User: The target is the Gfa-like protein from Hyphomicrobium.

Target sequence: MADIFASGGCLCGAVTFTVAAPPTVMSQCCCTDCQHISGAGHLSIARFKRGDLEVSGQPKTHSMKADSGNAMTRYFCPDCGSRLFSETTGRPGIIGIVAGAFDDNSWFKPDMVIFKSSQPVWDITSCDVPGYETMPPPT

Starting minibinder: SQEELLAMEDWTIVMDAFLEEHIAMAQSKIERLENNPNRSPKQRAKLVRLQALLRELEGFRDMFRALKEELRAARAA

The predicted pose of the binder on its target:
């Protein structure tokens, strides 16, 4: 039988979810796009294999699409506005879940903090993990 | 080991997903600005910065994709 690793949902309870396995990568991103998306100084997000995610309720989506067909899609609750998931057409097997959407997020330990060059002076992120001005090198 | 190679490949795939999300957002914003005939000086400066960011993100994506293929080849051998 498959176990549940974690569960969560939106503020109002209309959309809930479970994930069957731990995330592959956890990060905090301070880029200005992630500030706009989160409404904070950074976005804390855990990335899972999409097949591990089960959703109850009907989240709404918004996509930022390029003419090429590349799209970034965000999922949110239409009743309360809570932001939940993100994905891209370039990697449909990976789903990002905002750390704040989990009922118990005590397991969330970022592997890295990225785009620190854009971090507001009033913001605080994890300090015991590798931090990068933009992206980590691929090695 | 094969386990280490598999873990590195999984990490690389997730980093590619992050980059693709940001590439899609940058492309969309660039196209919106390019299609605006009444761009302000601030908007023109933003367009230049977005184009530079897109090139940087695409460079990272290409490096991660190359690493992923090397890891796959190493596991298959």
């Amino acid at each position: 039988m498959a176990d549940i690793f974690a569960s969560g949902g939106c503020l109002c309870g209309a959309v809930t979810f479970t994930v069957a396995a731990p995330p592959t990568v956890m990060s905090q991103c301070c880029c200005t796009d992630c500030q706009h998306i989160s409404g904070a100084g950074h976005l804390s997000i855990a990335r899972f294999k999409r097949g591990d995610l089960e959703v109850s309720g009907q989240p709404k989506t918004h996509s930022m699409k390029a003419d090429s067909g590349n799209a970034m899609t965000r999922y949110f609750c239409p009743d309360c506005g809570s932001r939940l998931f993100s994905e891209t057409t370039g990697r449909p097997g990976i789903i990002g879940i905002v750390a704040g959407a989990f009922d118990d997020n005590s397991w969330f330990k970022p592997d890295m903090v990225i785009f620190k060059s854009s971090q507001p002076v009033w913001d605080i992120t994890s300090c015991d993990v590798p931090g990068y001005e933009t992206m980590p090198p691929p090695t | 080991s094969q386990e280490e190679l598999l873990a590195m490949e999984d990490w690389t795939i997730v980093m590619d997903a992050f980059l693709e999300e940001h590439i899609a957002m940058a492309q969309s914003k660039i196209e919106r600005l390019e299609n605006n005939p009444n761009r302000s000086p601030k908007q023109r400066a933003k367009l230049v910065r977005l184009q530079a960011l897109l090139r940087e993100l695409e460079g990272f994506r290409d490096m991660f994709r190359a690493l992923k293929e090397e890891l796959r080849a190493a596991r298959a051998a």

Model: Every structure and outcome here is a computed prediction, presumably a reasonable guess, and none is measured.

User: What does changing binder serine 28 to asparagine do?

Model: Ser28, in helix 1, rests against target Met64 and hydrogen-bonds to the backbone of target Lys65. The variant ranks lower, so serine stays. No reliable binding pose emerges, but asparagine may be too bulky so close to the target's backbone.

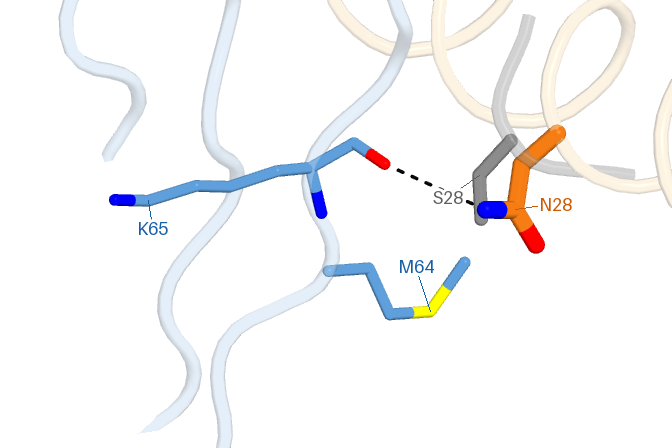
Serine 28 to asparagine, with the old side chain gray, the new one orange, and target Met64 and Lys65 blue. Throughout, dashed lines are the polar contacts of just the one model drawn; only those that persist from model to model count as bonds in the text.

User: And aspartate 10 to leucine?

Model: Asp10, in helix 1, only grazes target Thr24 and Lys49. The substitution is predicted to be deleterious and is dropped. The binder's placement becomes uncertain; perhaps an acidic group suits this polar edge better than a hydrophobic one.

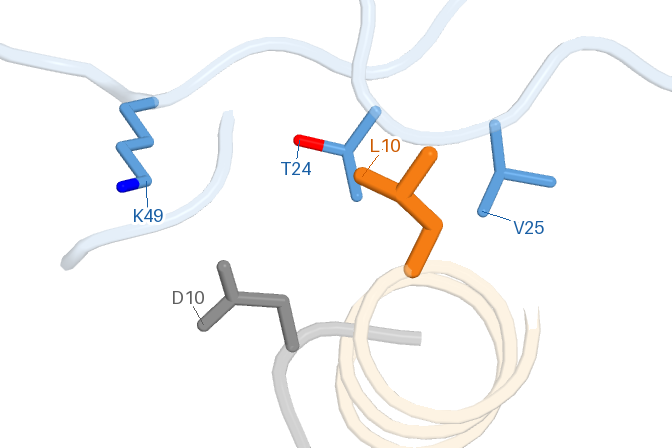
Aspartate 10 to leucine, overlaid on the earlier pose, near target Thr24 and Lys49.

User: What about aspartate 16 to serine?

Model: Asp16, in helix 1, forms a salt bridge with target Arg91. Computed binding goes down, and aspartate is retained. There is no dependable pose to inspect, though losing the charge pair is a likely cause.

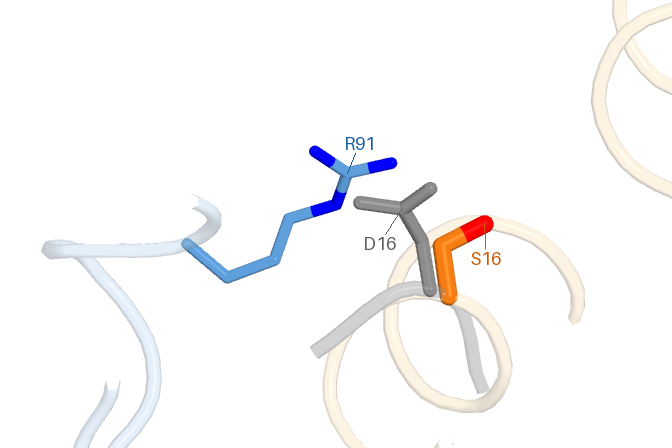
Aspartate 16 to serine, beside target Arg91.

User: How does alanine 17 to aspartate fare?

Model: Ala17, in helix 1, tucks against target Arg91 and Ile94. This variant ranks lower and is set aside. Its contacts cannot be read with confidence, but burying a charge beside the isoleucine may cost more than the arginine repays.

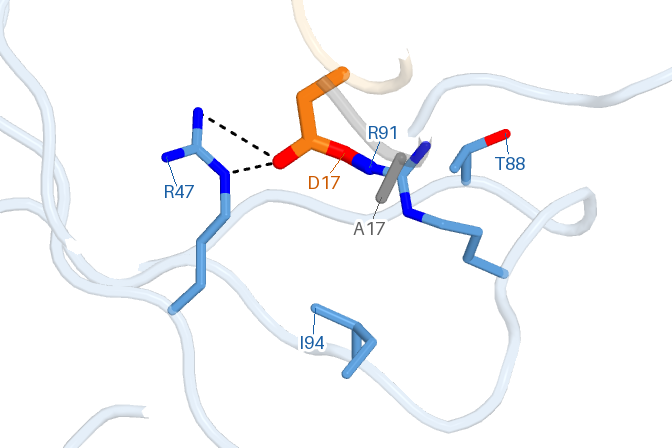
Alanine 17 to aspartate, among target Arg47, Thr88, Arg91 and Ile94.

User: The next step is glutamine 27 to lysine. What happens?

Model: Gln27, in helix 1, touches target Ala66 and hydrogen-bonds to target Asn70. The modelled interaction gets weaker, so glutamine stays. The pose is unresolved; lysine plausibly cannot reproduce the amide's hydrogen bonding.

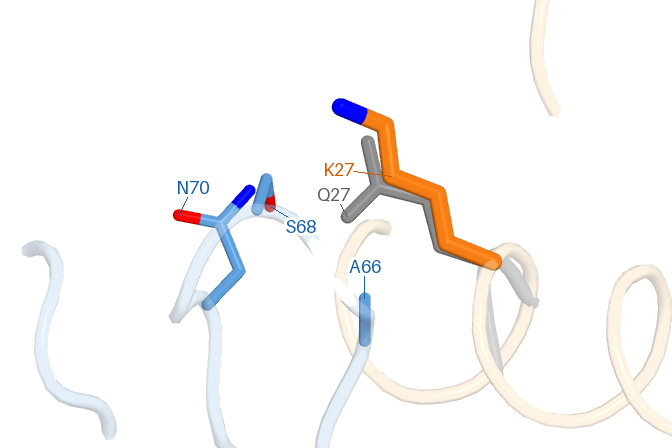
Glutamine 27 to lysine, overlaid on the earlier pose, near target Ala66 and Asn70.

User: And glutamate 56 to asparagine?

Model: Glu56, in helix 2, just brushes target Thr134. The change is predicted to diminish binding and is discarded. With so faint an original contact and no trustworthy new pose, the cause is unclear.

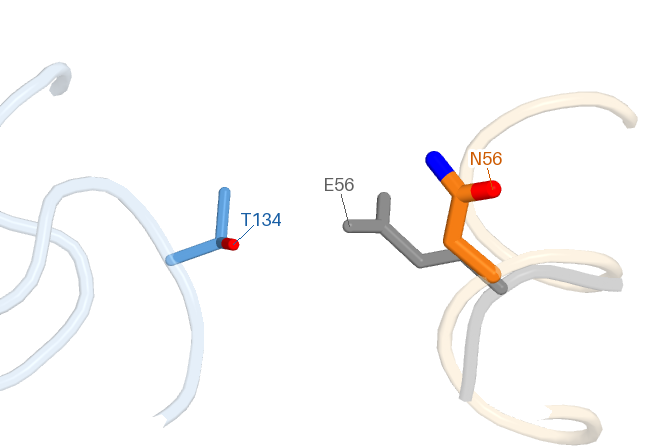
Glutamate 56 to asparagine, beside target Thr134.

User: What comes of phenylalanine 64 to tyrosine?

Model: Phe64, in helix 2, lies against target Pro138. The variant ranks higher and becomes the running best. Tyrosine keeps that contact and adds a hydrogen bond to the backbone of target Pro136. Its hydroxyl probably helps anchor this proline-rich tail, whose carbonyls make good acceptors.

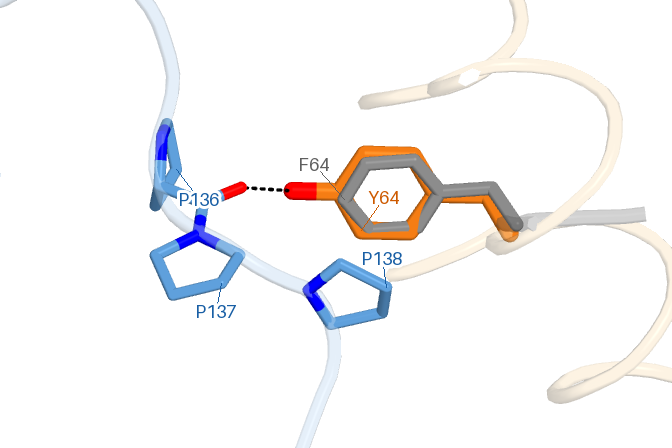
Phenylalanine 64 to tyrosine, alongside target Pro136, Pro137 and Pro138.

User: What about glutamine 27 to threonine?

Model: Gln27 still meets target Ala66 and hydrogen-bonds to target Asn70. Computed binding goes down sharply from the running best, and the substitution is dropped. No pose is convincing. Since lysine also loses here, both glutamine's reach and its amide may matter, and threonine is a poorer helix former besides.

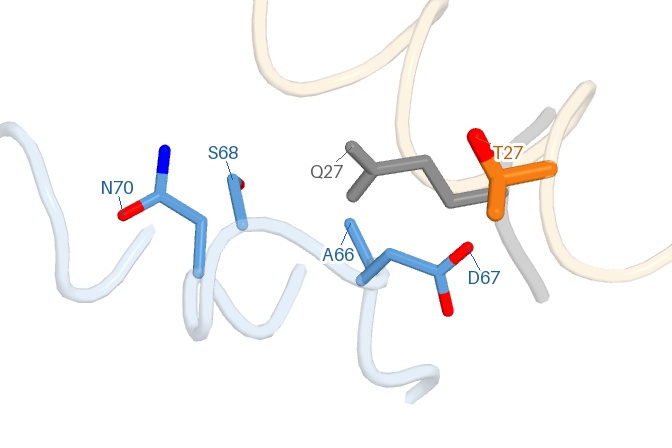
Glutamine 27 to threonine, near target Ala66, Asp67, Ser68 and Asn70.

User: How does leucine 67 to arginine do?

Model: Leu67, in helix 2, scarcely reaches target Pro138 and Thr139. The substitution is predicted to boost binding greatly and joins Tyr64 in the running best. Arginine settles against both residues, while binder Trp11 gains contact with target Met112. The longer side chain, with its polar tip, probably suits the end of the target's tail.

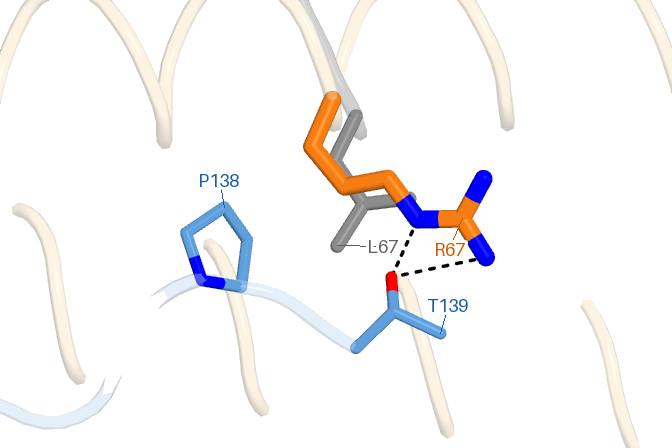
Leucine 67 to arginine, beside target Pro138 and Thr139.

User: And phenylalanine 18 to isoleucine?

Model: Phe18, in helix 1, contacts target Arg47 and Ile114. The modelled interaction gets stronger, so isoleucine is carried forward. It keeps target Arg47 and trades Ile114 for Met135. Binder Tyr64 now also leans on target Pro136, while binder Trp11 leaves target Met112. A smaller hydrophobic group may let the helices seat more comfortably.

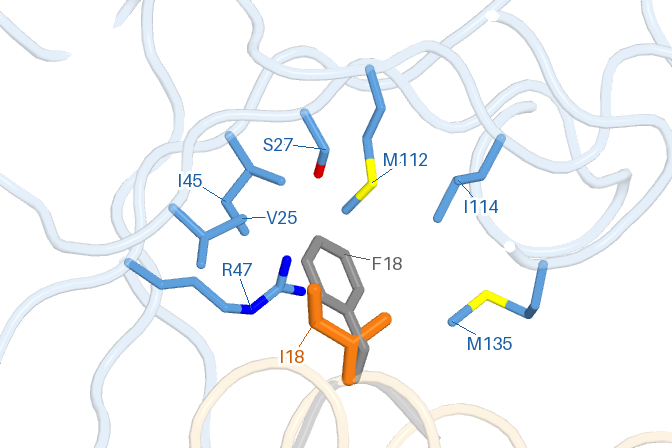
Phenylalanine 18 to isoleucine, with target Arg47, Ile114 and Met135 among its neighbours.

User: What does aspartate 10 to glutamate do?

Model: Asp10 remains at the fringe, skimming target Thr24 and Lys49. This step is predicted to be neutral, and the running best stands. Glutamate touches the same pair just as lightly, and binder Tyr64 loses its packing with target Pro136. Keeping the charge may explain why glutamate is tolerated where leucine is not.

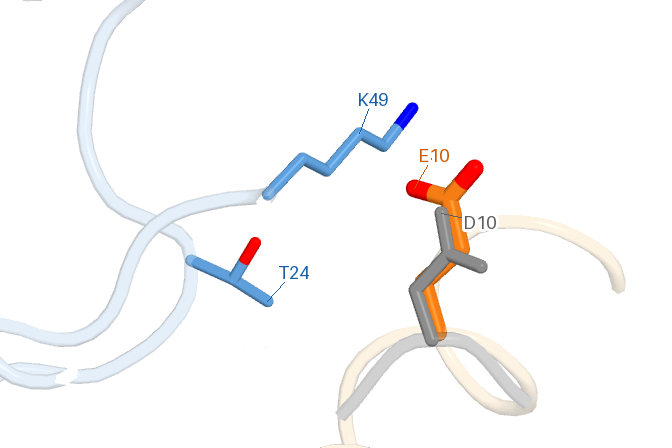
Aspartate 10 to glutamate, near target Thr24 and Lys49.

User: What about tryptophan 11 to phenylalanine?

Model: Trp11, in helix 1, sits against target Val25 and Asp111. The variant ranks about the same, so tryptophan stays. Phenylalanine holds target Val25 and meets Met112 in place of Asp111, suggesting that either aromatic ring covers this patch adequately.

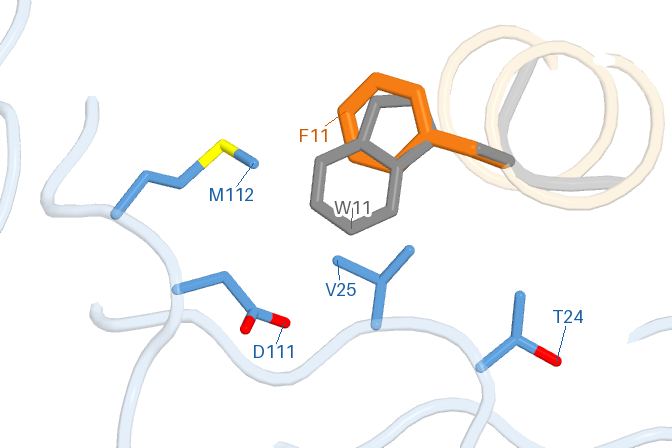
Tryptophan 11 to phenylalanine, by target Val25, Asp111 and Met112.

User: How about valine 14 to leucine?

Model: Val14, in helix 1, nestles among target Thr24, Val25, Arg47 and Ile94. Leucine ranks far lower and is not kept. It loses target Arg47, binder Ile13 parts from target Arg91 and Ile94, and binder Ala17 also leaves that isoleucine, although binder Leu57 gains target Phe115. The extra bulk probably levers this stretch of helix off the target.

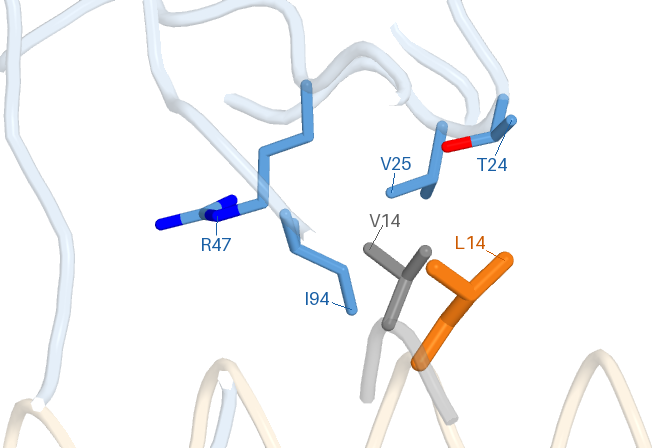
Valine 14 to leucine, among target Thr24, Val25, Arg47 and Ile94.

User: And serine 28 to alanine?

Model: Ser28 still touches target Met64 and bonds to the backbone of target Lys65. Computed binding is essentially unchanged, and serine remains. Alanine keeps the methionine contact without the hydrogen bond, while packing lapses between binder Ala24 and target Met72, and between binder Tyr64 and target Pro136. Given the asparagine result, small size seems to matter more than the bond.

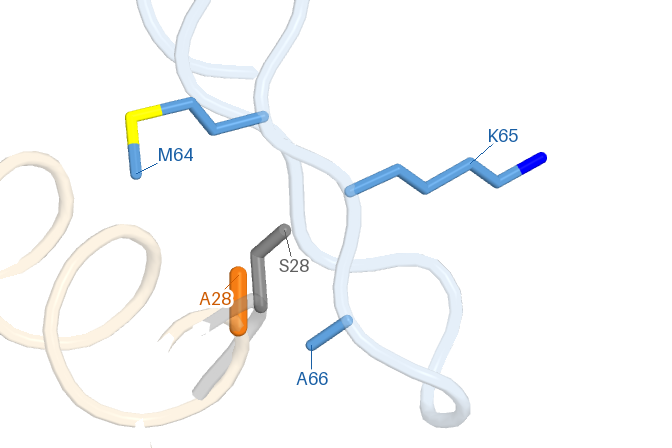
Serine 28 to alanine, beside target Met64, Lys65 and Ala66.

User: What happens with histidine 22 to leucine?

Model: His22, in helix 1, rests on target Phe115. The modelled interaction holds about steady, so the running best is unaltered. Leucine meets the same ring, as binder Leu57 now does, while binder Tyr64 stops packing against target Pro136. Either side chain apparently offers the ring enough surface.

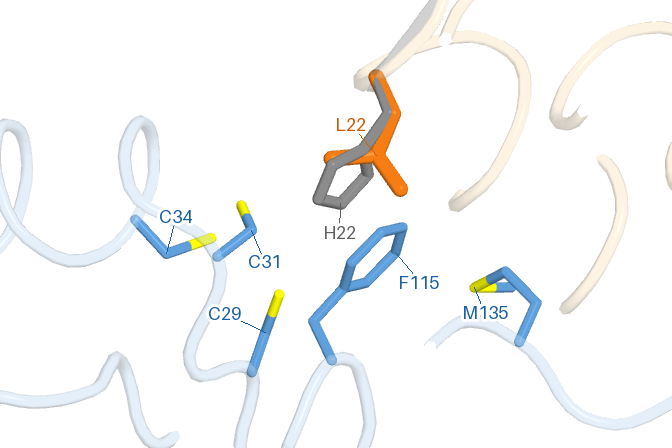
Histidine 22 to leucine, near target Cys29, Phe115 and Met135.

User: What about valine 14 to glutamate?

Model: Val14 fills the space between target Thr24, Val25, Arg47 and Ile94. The substitution is predicted to be strongly deleterious and is dropped. Glutamate hydrogen-bonds to target Thr24 but loses Arg47. Contacts shift along helix 1, with some gained and others lost, including binder Ile13 with target Ile94. Like leucine, it is probably too large, and its charge may add a burial cost.

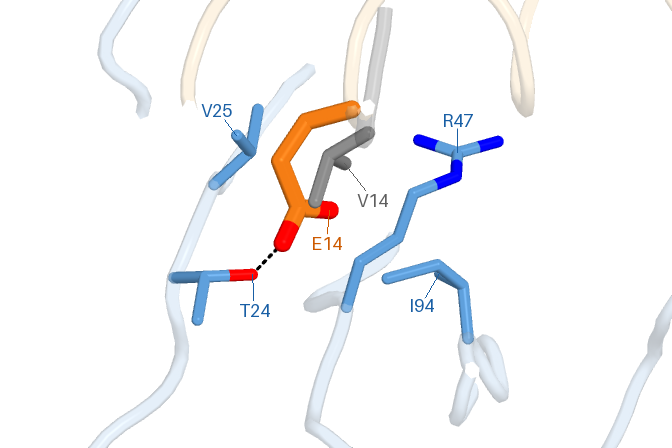
Valine 14 to glutamate, among target Thr24, Val25, Arg47 and Ile94.

User: How does isoleucine 18 to aspartate fare?

Model: Ile18 lies against target Arg47 and Met135. The modelled interaction gets much weaker, so isoleucine stays. Aspartate forms a salt bridge with the arginine but gives up the methionine, and binder Ala24 loses target Ala71 and Met72, among other shifts. The charge pair likely cannot compensate for lost hydrophobic packing.

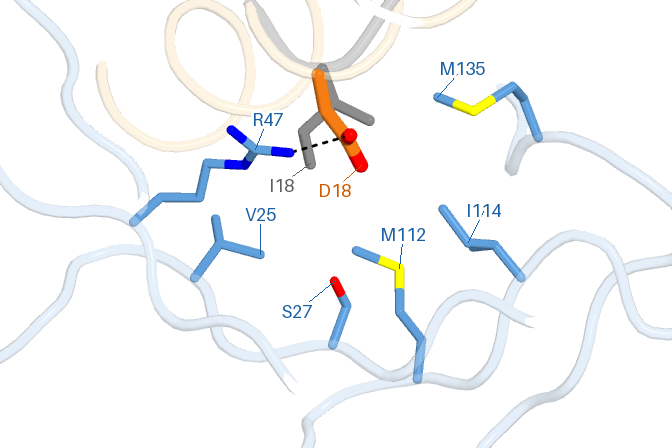
Isoleucine 18 to aspartate, near target Arg47, Met112, Ile114 and Met135.

User: And glutamate 21 to histidine?

Model: Glu21, in helix 1, forms a salt bridge with target Arg47, hydrogen-bonds to target Ser86 and touches target Met72 and Thr88. The variant ranks lower and is set aside. Histidine retains only the methionine contact, and binder Ile13 and Glu20 lose packing too. The missing charge pair and hydrogen bond are the probable cause.

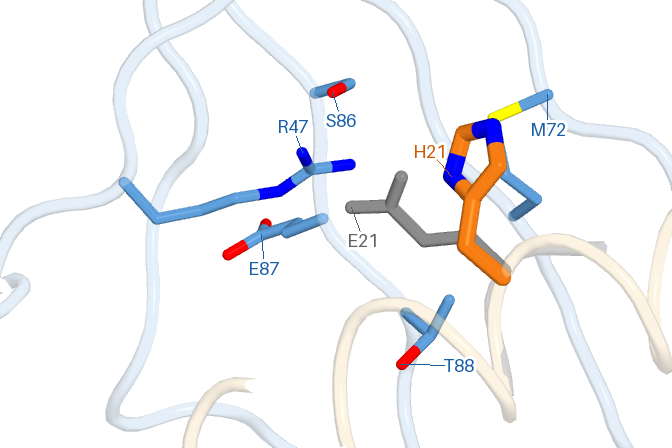
Glutamate 21 to histidine, by target Arg47, Met72, Ser86 and Thr88.

User: What does isoleucine 13 to valine do?

Model: Ile13, in helix 1, contacts target Arg91 and Ile94. The change is predicted to be neutral and is not adopted. Valine reaches both residues, so the extra carbon appears dispensable, although binder Tyr64 loses its packing with target Pro136.

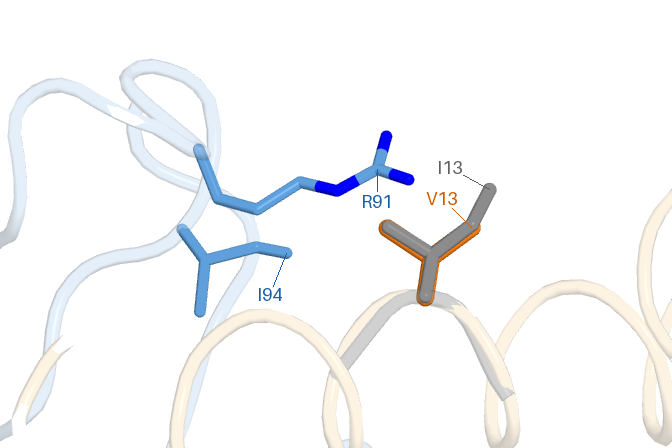
Isoleucine 13 to valine, beside target Arg91 and Ile94.

User: Which design is best overall?

Model: The one combining phenylalanine 64 to tyrosine, leucine 67 to arginine and phenylalanine 18 to isoleucine. It ranks far higher than the start, and its interface is predicted with confidence.

Its sequence: SQEELLAMEDWTIVMDAILEEHIAMAQSKIERLENNPNRSPKQRAKLVRLQALLRELEGFRDMYRARKEELRAARAA

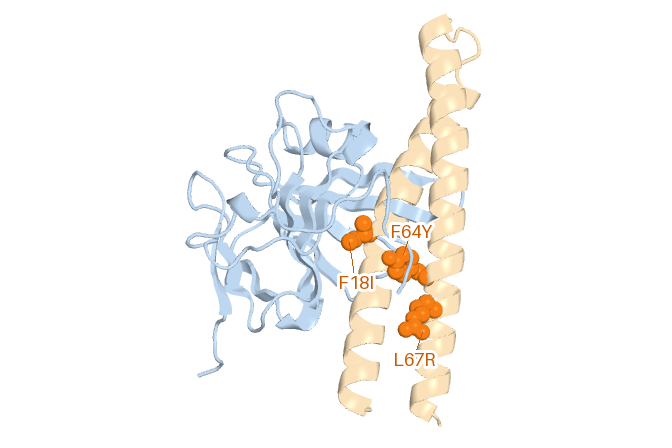
The whole final complex, with the target pale blue, the binder pale orange, and side chains that differ from the start as orange spheres.

User: So what does this target want from a binder?

Model: The predictions favor one helix fitted closely against the target's strands and nearby loops, and another holding its proline-rich tail. Around target Arg47, they favor a compact valine at binder position 14, a hydrophobic residue at 18, with isoleucine ahead of phenylalanine, and glutamate at 21 to supply the salt bridge. On either side, they favor binder Asp16 paired with target Arg91, binder Gln27 bonded to target Asn70, small residues at binder positions 17 and 28, and an acid at 10.

On helix 2, they favor a tyrosine at 64 and a long, polar-tipped arginine at 67. In the final model both lie against target Pro138, and they hydrogen-bond to the backbone of target Pro136 and Thr139, respectively. Binder Glu56, which there bonds to target Thr134, is preferred over asparagine. Binder positions 11, 13 and 22 each tolerate the hydrophobic alternative tried.

In the binder, the predictions argue against extra bulk at 14 or 28, acids at 14, 17 or 18 despite the target's nearby arginines, and giving up the polar contacts made at 16, 21 and 27.